# Reading a minibinder's interface with a bacterial HPr domain

The starting design is a 65-residue minibinder with three helices, resting against a mostly helical face of its target, a bacterial HPr domain-containing protein.

Target sequence: MKRELVISNKLGLHMRAASKLVQMASGLDPEISLYCNSQSADAKSLLDVLQLAATQGTAIVIEARGSDAEEEADALDQLCNLVNDKFGEGE

Starting design: MDDSPEELRGVQALLPKEKRKYKRMIKRSGSERARRRLIERLRRLAERYPDVREVIERLIREGLQ

Along the binder's first helix, Glu7 forms a salt bridge with target Arg16, Val11 touches target Met15 and Leu46, and Leu14 meets target Val22 and Gln23. Binder Glu18, Lys21 and Tyr22 face the target stretch from Asp42 to Asp48. The other two helices and the loop between them reach target Met15, Leu47, Leu50 and Gln51.

Every verdict on binding here comes from scoring a predicted structure, so neither structures nor outcomes are measured.

## 1. Position 49

What happens with phenylalanine in place of Tyr49, in the loop after the binder's second helix?

Prediction: Binding is essentially unchanged in silico, and the start remains the running best. The ring still lies against target Leu50 but loses Met15, suggesting that the hydroxyl and that contact add little.

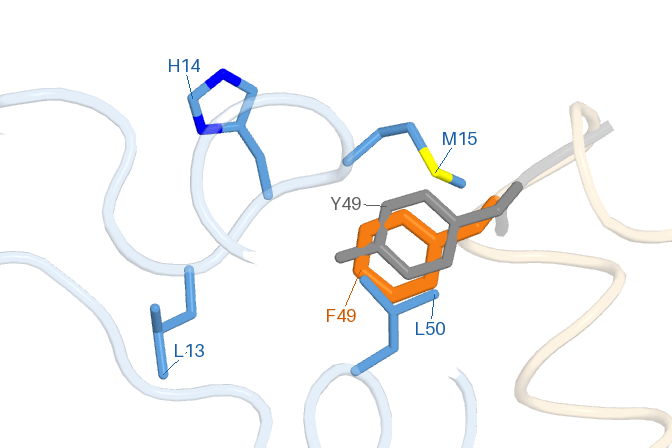
Phenylalanine (orange) in place of Tyr49 (gray), with target Leu13, His14, Met15 and Leu50 in blue. Dashes in these pictures mark polar contacts in a single prediction; the text goes by what most predictions agree on, which may be fewer bonds.

## 2. Position 18

How does the binder's first helix take asparagine in place of Glu18?

Prediction: This mutant is a far poorer predicted binder and is set aside. Glutamate hydrogen-bonds to target Ser45 and to the backbone of Leu46 and Leu47, whereas the mutant cannot be placed reliably. Backbone NH groups at the start of a helix suit a negative charge, which a neutral amide may be unable to replace.

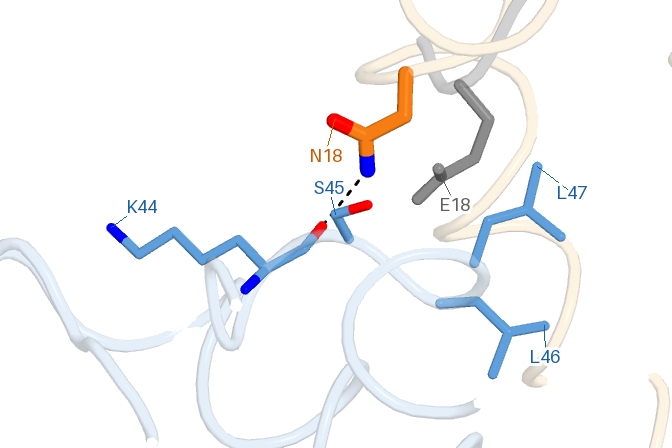
Asparagine in place of Glu18, with target Lys44, Ser45, Leu46 and Leu47.

## 3. Position 51

What about glutamate in place of Asp51, in the loop before the binder's third helix?

Prediction: The edit is expected to enhance affinity and joins the running best. Aspartate only grazes target Met15, while glutamate rests against it, plausibly thanks to its extra methylene. Elsewhere, binder Tyr49 gains contact with target His14, and binder Leu14 loses target Val22.

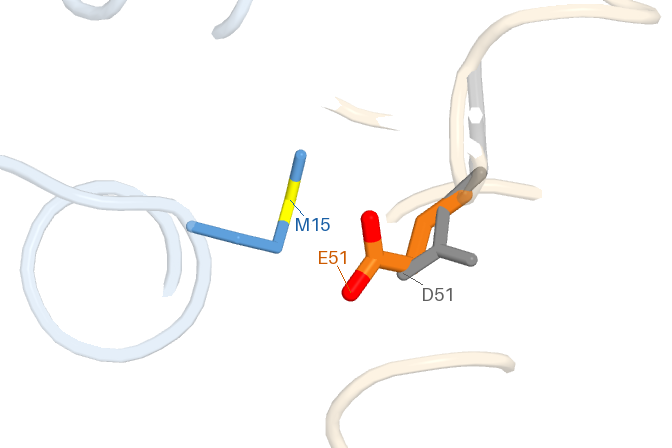
Glutamate in place of Asp51, beside target Met15.

## 4. Position 5

What follows from glutamate in place of Pro5, early in the binder's first helix?

Prediction: The mutant is about level by the score, so proline stays. Neither residue keeps a contact with the target. Binder Glu7 gains a hydrogen bond to the backbone of target Arg16, and binder Val11 picks up target Met15 and Leu46, without evident benefit.

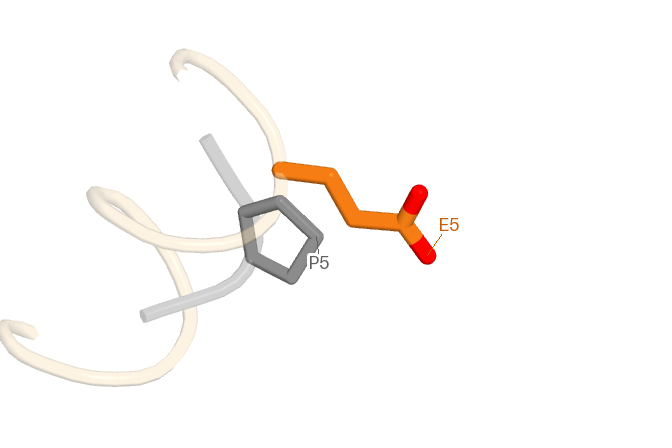
Glutamate in place of Pro5, with no target residue near enough to draw.

## 5. Position 18

How does lysine in place of Glu18, a charge reversal in the binder's first helix, fare?

Prediction: It underperforms badly in silico, and the running best stands. Glutamate's hydrogen bonds to target Ser45, Leu46 and Leu47 give way to an uncertain binding arrangement. Lysine's ammonium group cannot accept hydrogen bonds, which probably makes it a poor partner for those backbone NH groups.

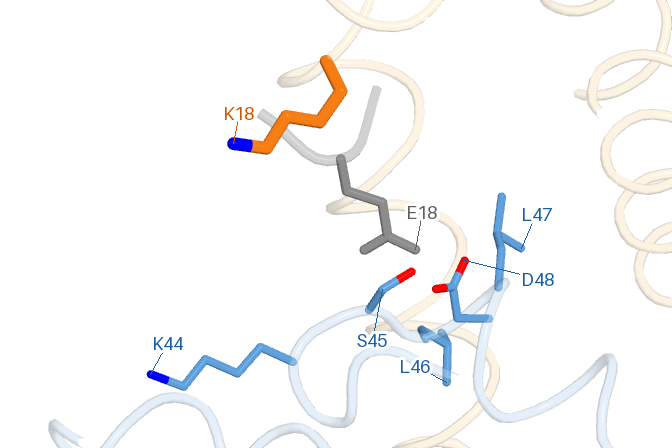
Lysine in place of Glu18, overlaid on the earlier design's pose, with target Lys44, Ser45, Leu46, Leu47 and Asp48.

## 6. Position 7

What would you expect from histidine in place of Glu7, in the binder's first helix?

Prediction: Expected affinity hardly moves, and the edit is not kept. In the running best, glutamate only brushes target Arg16. Histidine lies against both Met15 and Arg16, and binder Leu14 regains target Val22, so added contacts alone do not guarantee a better result.

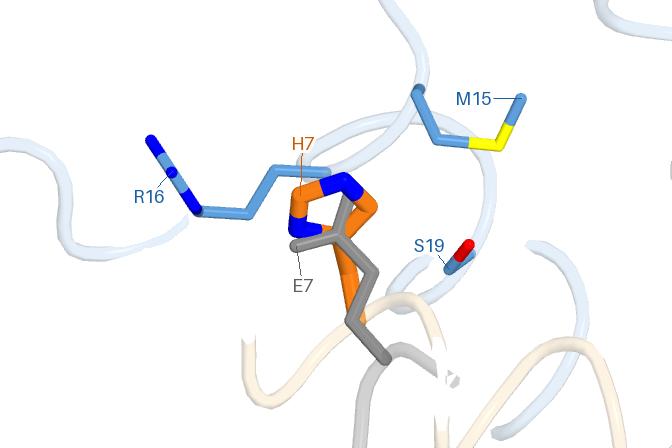
Histidine in place of Glu7, with target Met15, Arg16 and Ser19.

## 7. Position 48

What does alanine in place of Arg48 do in the binder's second helix?

Prediction: The two designs are comparable predicted binders, so arginine stays. It skims target Ala53, while alanine has no lasting contact, suggesting that the long side chain contributes little. Binder Leu14 also meets target Val22, and binder Lys21 gains a hydrogen bond to target Ser45.

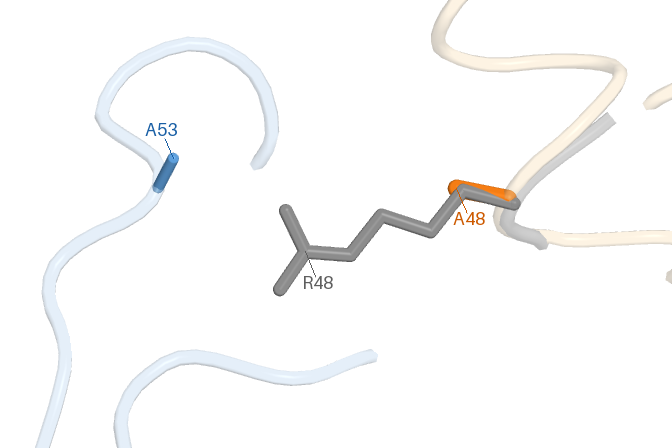
Alanine in place of Arg48, near target Ala53.

## 8. Position 41

And histidine in place of Arg41, in the same binder helix?

Prediction: This edit is predicted to weaken binding and is dropped. Arginine hydrogen-bonds to target Gln51, but histidine, probably too short, holds no steady contact. Binder Tyr22 loses its own hydrogen bond to Gln51 as well, and contact between binder Leu14 and target Val22 does not compensate.

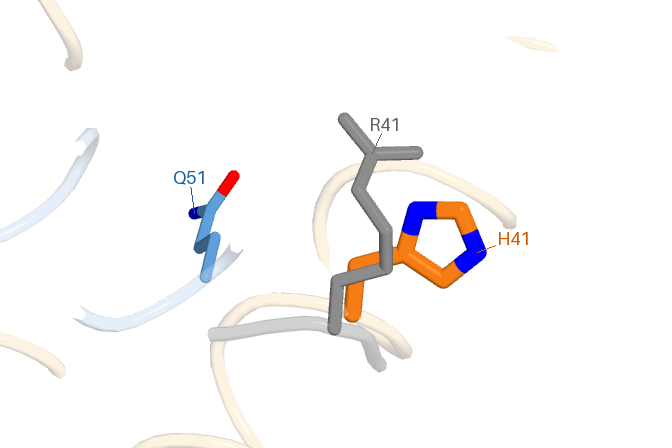
Histidine in place of Arg41, with target Gln51.

## 9. Position 48

How does the binder respond to tryptophan in place of Arg48, in its second helix?

Prediction: It performs much the same in silico, leaving the running best as it is. Arginine's faint touch on target Ala53 goes and the large ring finds no stable partner, though binder Leu14 again reaches target Val22. With both small and bulky residues tolerated, this position seems peripheral.

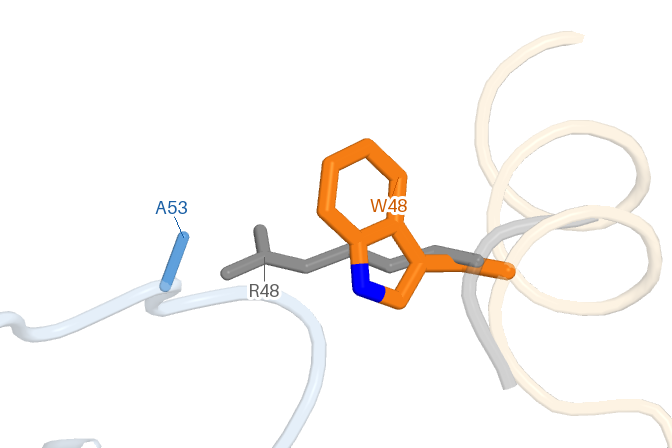
Tryptophan in place of Arg48, near target Ala53.

## 10. Position 18

What about leucine in place of Glu18, where the binder's first helix faces target leucines?

Prediction: The edit is expected to reduce affinity sharply and is discarded. Leucine cannot reproduce glutamate's hydrogen bonds to target Ser45 and the Leu46 and Leu47 backbone, and no dependable complex emerges. Despite the hydrophobic neighbours, the partners that matter here appear to be polar.

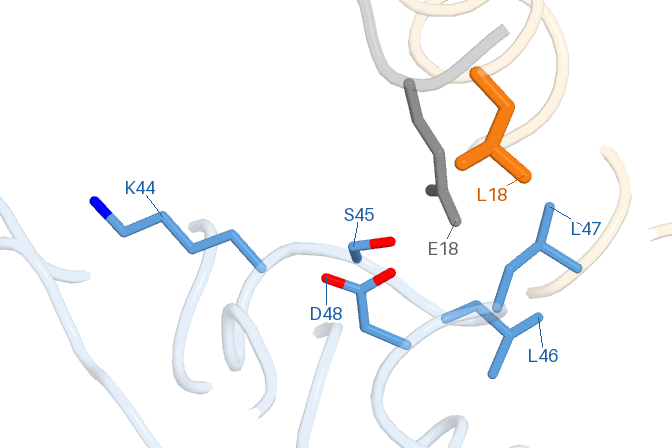
Leucine in place of Glu18, with target Lys44, Ser45, Leu46, Leu47 and Asp48.

## 11. Position 17

One residue earlier in that binder helix, what comes of tyrosine in place of Lys17?

Prediction: The mutant outperforms the running best in silico and replaces it. Lysine has no settled contact, whereas tyrosine hydrogen-bonds to target Asp42 and lies against Asp42, Lys44 and Ser45. A broad ring tipped with a hydroxyl seems to suit this polar patch.

Binder Lys21 also gains a salt bridge to target Asp42 and contact with Ser45. Binder Leu14 recovers target Val22, while binder Tyr49 loses target His14.

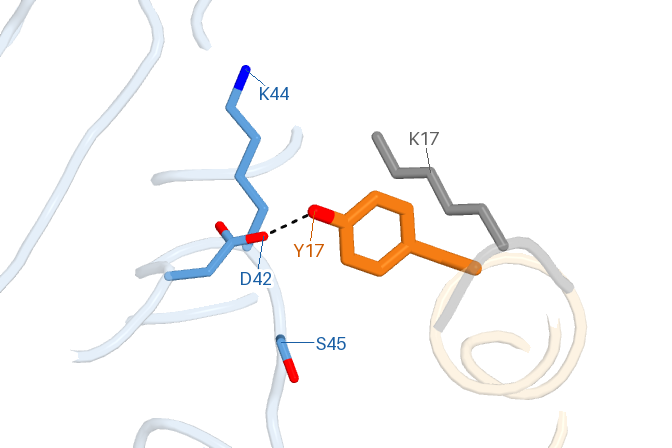
Tyrosine in place of Lys17, with target Asp42, Lys44 and Ser45.

## 12. Position 18

What happens with aspartate in place of Glu18, next to the binder's new tyrosine?

Prediction: This mutant is superior by the score and becomes the running best. Aspartate keeps the hydrogen bonds to target Ser45 and the Leu46 and Leu47 backbone, and adds Leu46 to its packing partners. The shorter acid may seat the helix more snugly. Consistent with a shift, binder Val11 gains target Met15, binder Leu14 trades target Leu46 for Ser19 and Gln23, and binder Lys21 leaves target Ser45.

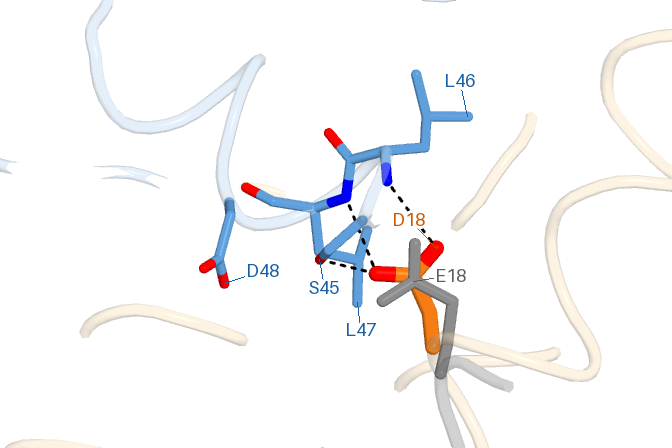
Aspartate in place of Glu18, with target Ser45, Leu46, Leu47 and Asp48.

## 13. Position 18

How does the binder fare with leucine in place of Asp18, a side chain of similar shape?

Prediction: Binding is predicted to weaken greatly, so aspartate stays. Its hydrogen bonds to target Ser45, Leu46 and Leu47 are unavailable to leucine, and the mutant's placement is uncertain. Across the variants at this position, the carboxylate appears to matter much more than shape.

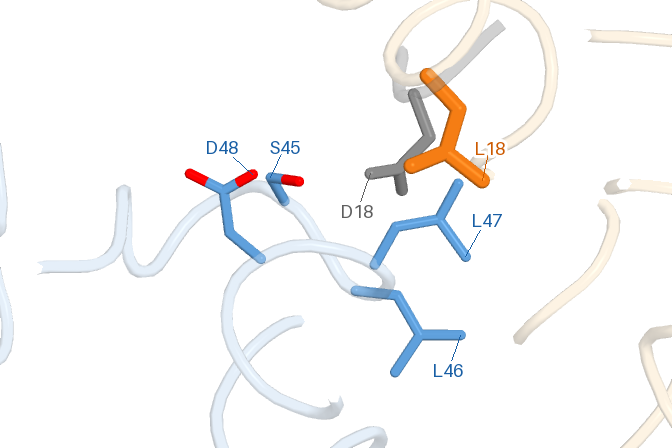
Leucine in place of Asp18, overlaid on the earlier design's pose, with target Ser45, Leu46, Leu47 and Asp48.

## 14. Position 3

What does leucine in place of Asp3 do in the binder's N-terminal loop?

Prediction: The result is a better predicted binder, and the edit is carried forward. Despite its complementary charge, aspartate scarcely reaches target Arg16. Leucine settles against it, perhaps using the hydrocarbon part of the arginine side chain. Binder Met1 now meets target His14 and Arg16, and binder Lys21 returns to target Ser45.

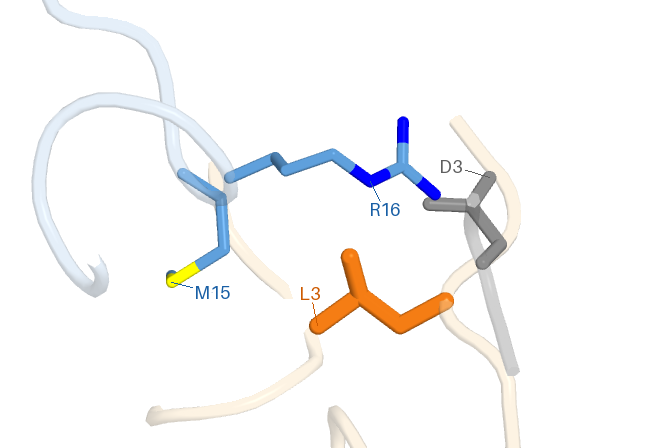
Leucine in place of Asp3, with target Met15 and Arg16.

## 15. Position 22

What would you expect from leucine in place of Tyr22, in the binder's first helix?

Prediction: By the score this mutant is far inferior, and tyrosine stays. Tyrosine covers target Leu47 and hydrogen-bonds to Asp48 and Gln51, while leucine just grazes Leu47. Losing both reach and hydroxyl is the likely cause. Binder Leu15 gains target Leu47, but binder Asp18, Lys21 and Val52 lose their packing against target Leu46, Ser45 and Leu47, respectively.

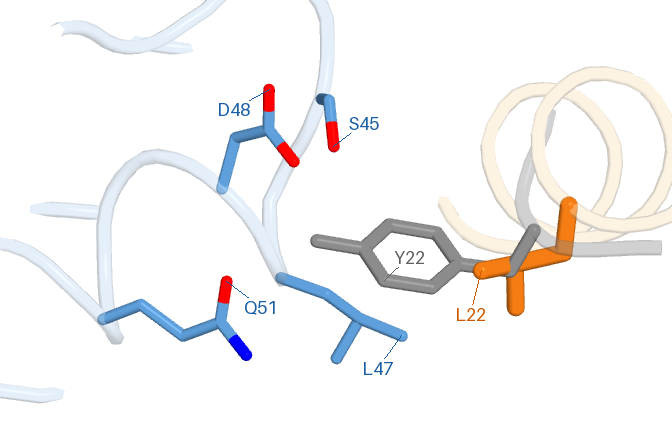
Leucine in place of Tyr22, with target Ser45, Leu47, Asp48 and Gln51.

## 16. Position 11

What follows from asparagine in place of Val11, also in the binder's first helix?

Prediction: The edit is expected to reduce affinity and is not kept. Valine's nonpolar contact with target Met15 is exchanged for a hydrogen bond to target Ser19, which binder Leu14 no longer touches. The new bond probably does not repay the lost packing and the cost of stripping water from an amide.

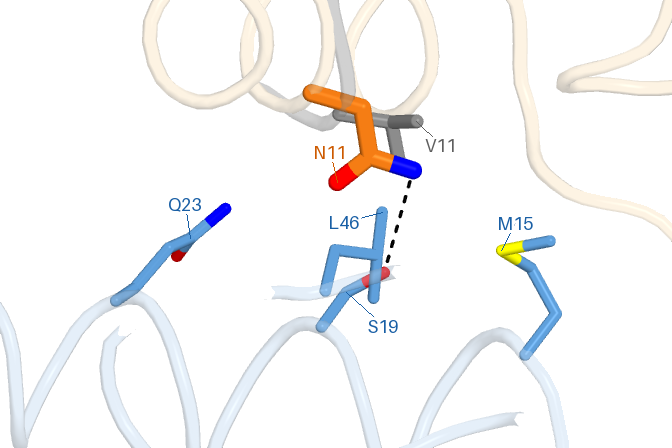
Asparagine in place of Val11, with target Met15, Ser19, Gln23 and Leu46.

## The overall best design

The best design carries leucine in place of Asp3, tyrosine in place of Lys17, aspartate in place of Glu18 and glutamate in place of Asp51. It is a far better predicted binder than the start, and its interface is modelled with confidence.

Final design: MDLSPEELRGVQALLPYDKRKYKRMIKRSGSERARRRLIERLRRLAERYPEVREVIERLIREGLQ

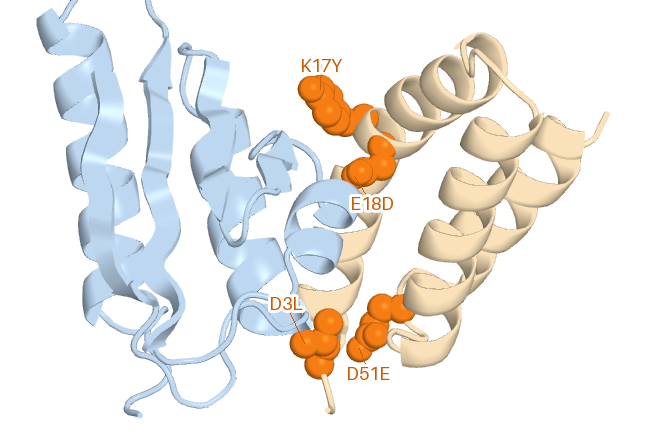
The whole final complex, with the target pale blue, the binder pale orange and side chains that differ from the start as orange spheres.

## What this target wants from a binder

The predictions favor an acid at binder position 18, preferably aspartate, facing target Ser45 and the Leu46 and Leu47 backbone. Around it they favor side chains that can reach polar partners: binder Tyr22 for target Asp48 and Gln51, binder Tyr17 for target Asp42, and binder Arg41 for target Gln51.

Near target Met15 and Arg16, they favor packing from binder Leu3, Val11 and the longer acid Glu51. Binder positions 5, 7, 48 and 49 tolerate the replacements tried.

For predicted affinity, the edits most to avoid are a neutral or positive residue at binder position 18 and leucine at 22, followed by histidine at 41 and asparagine at 11.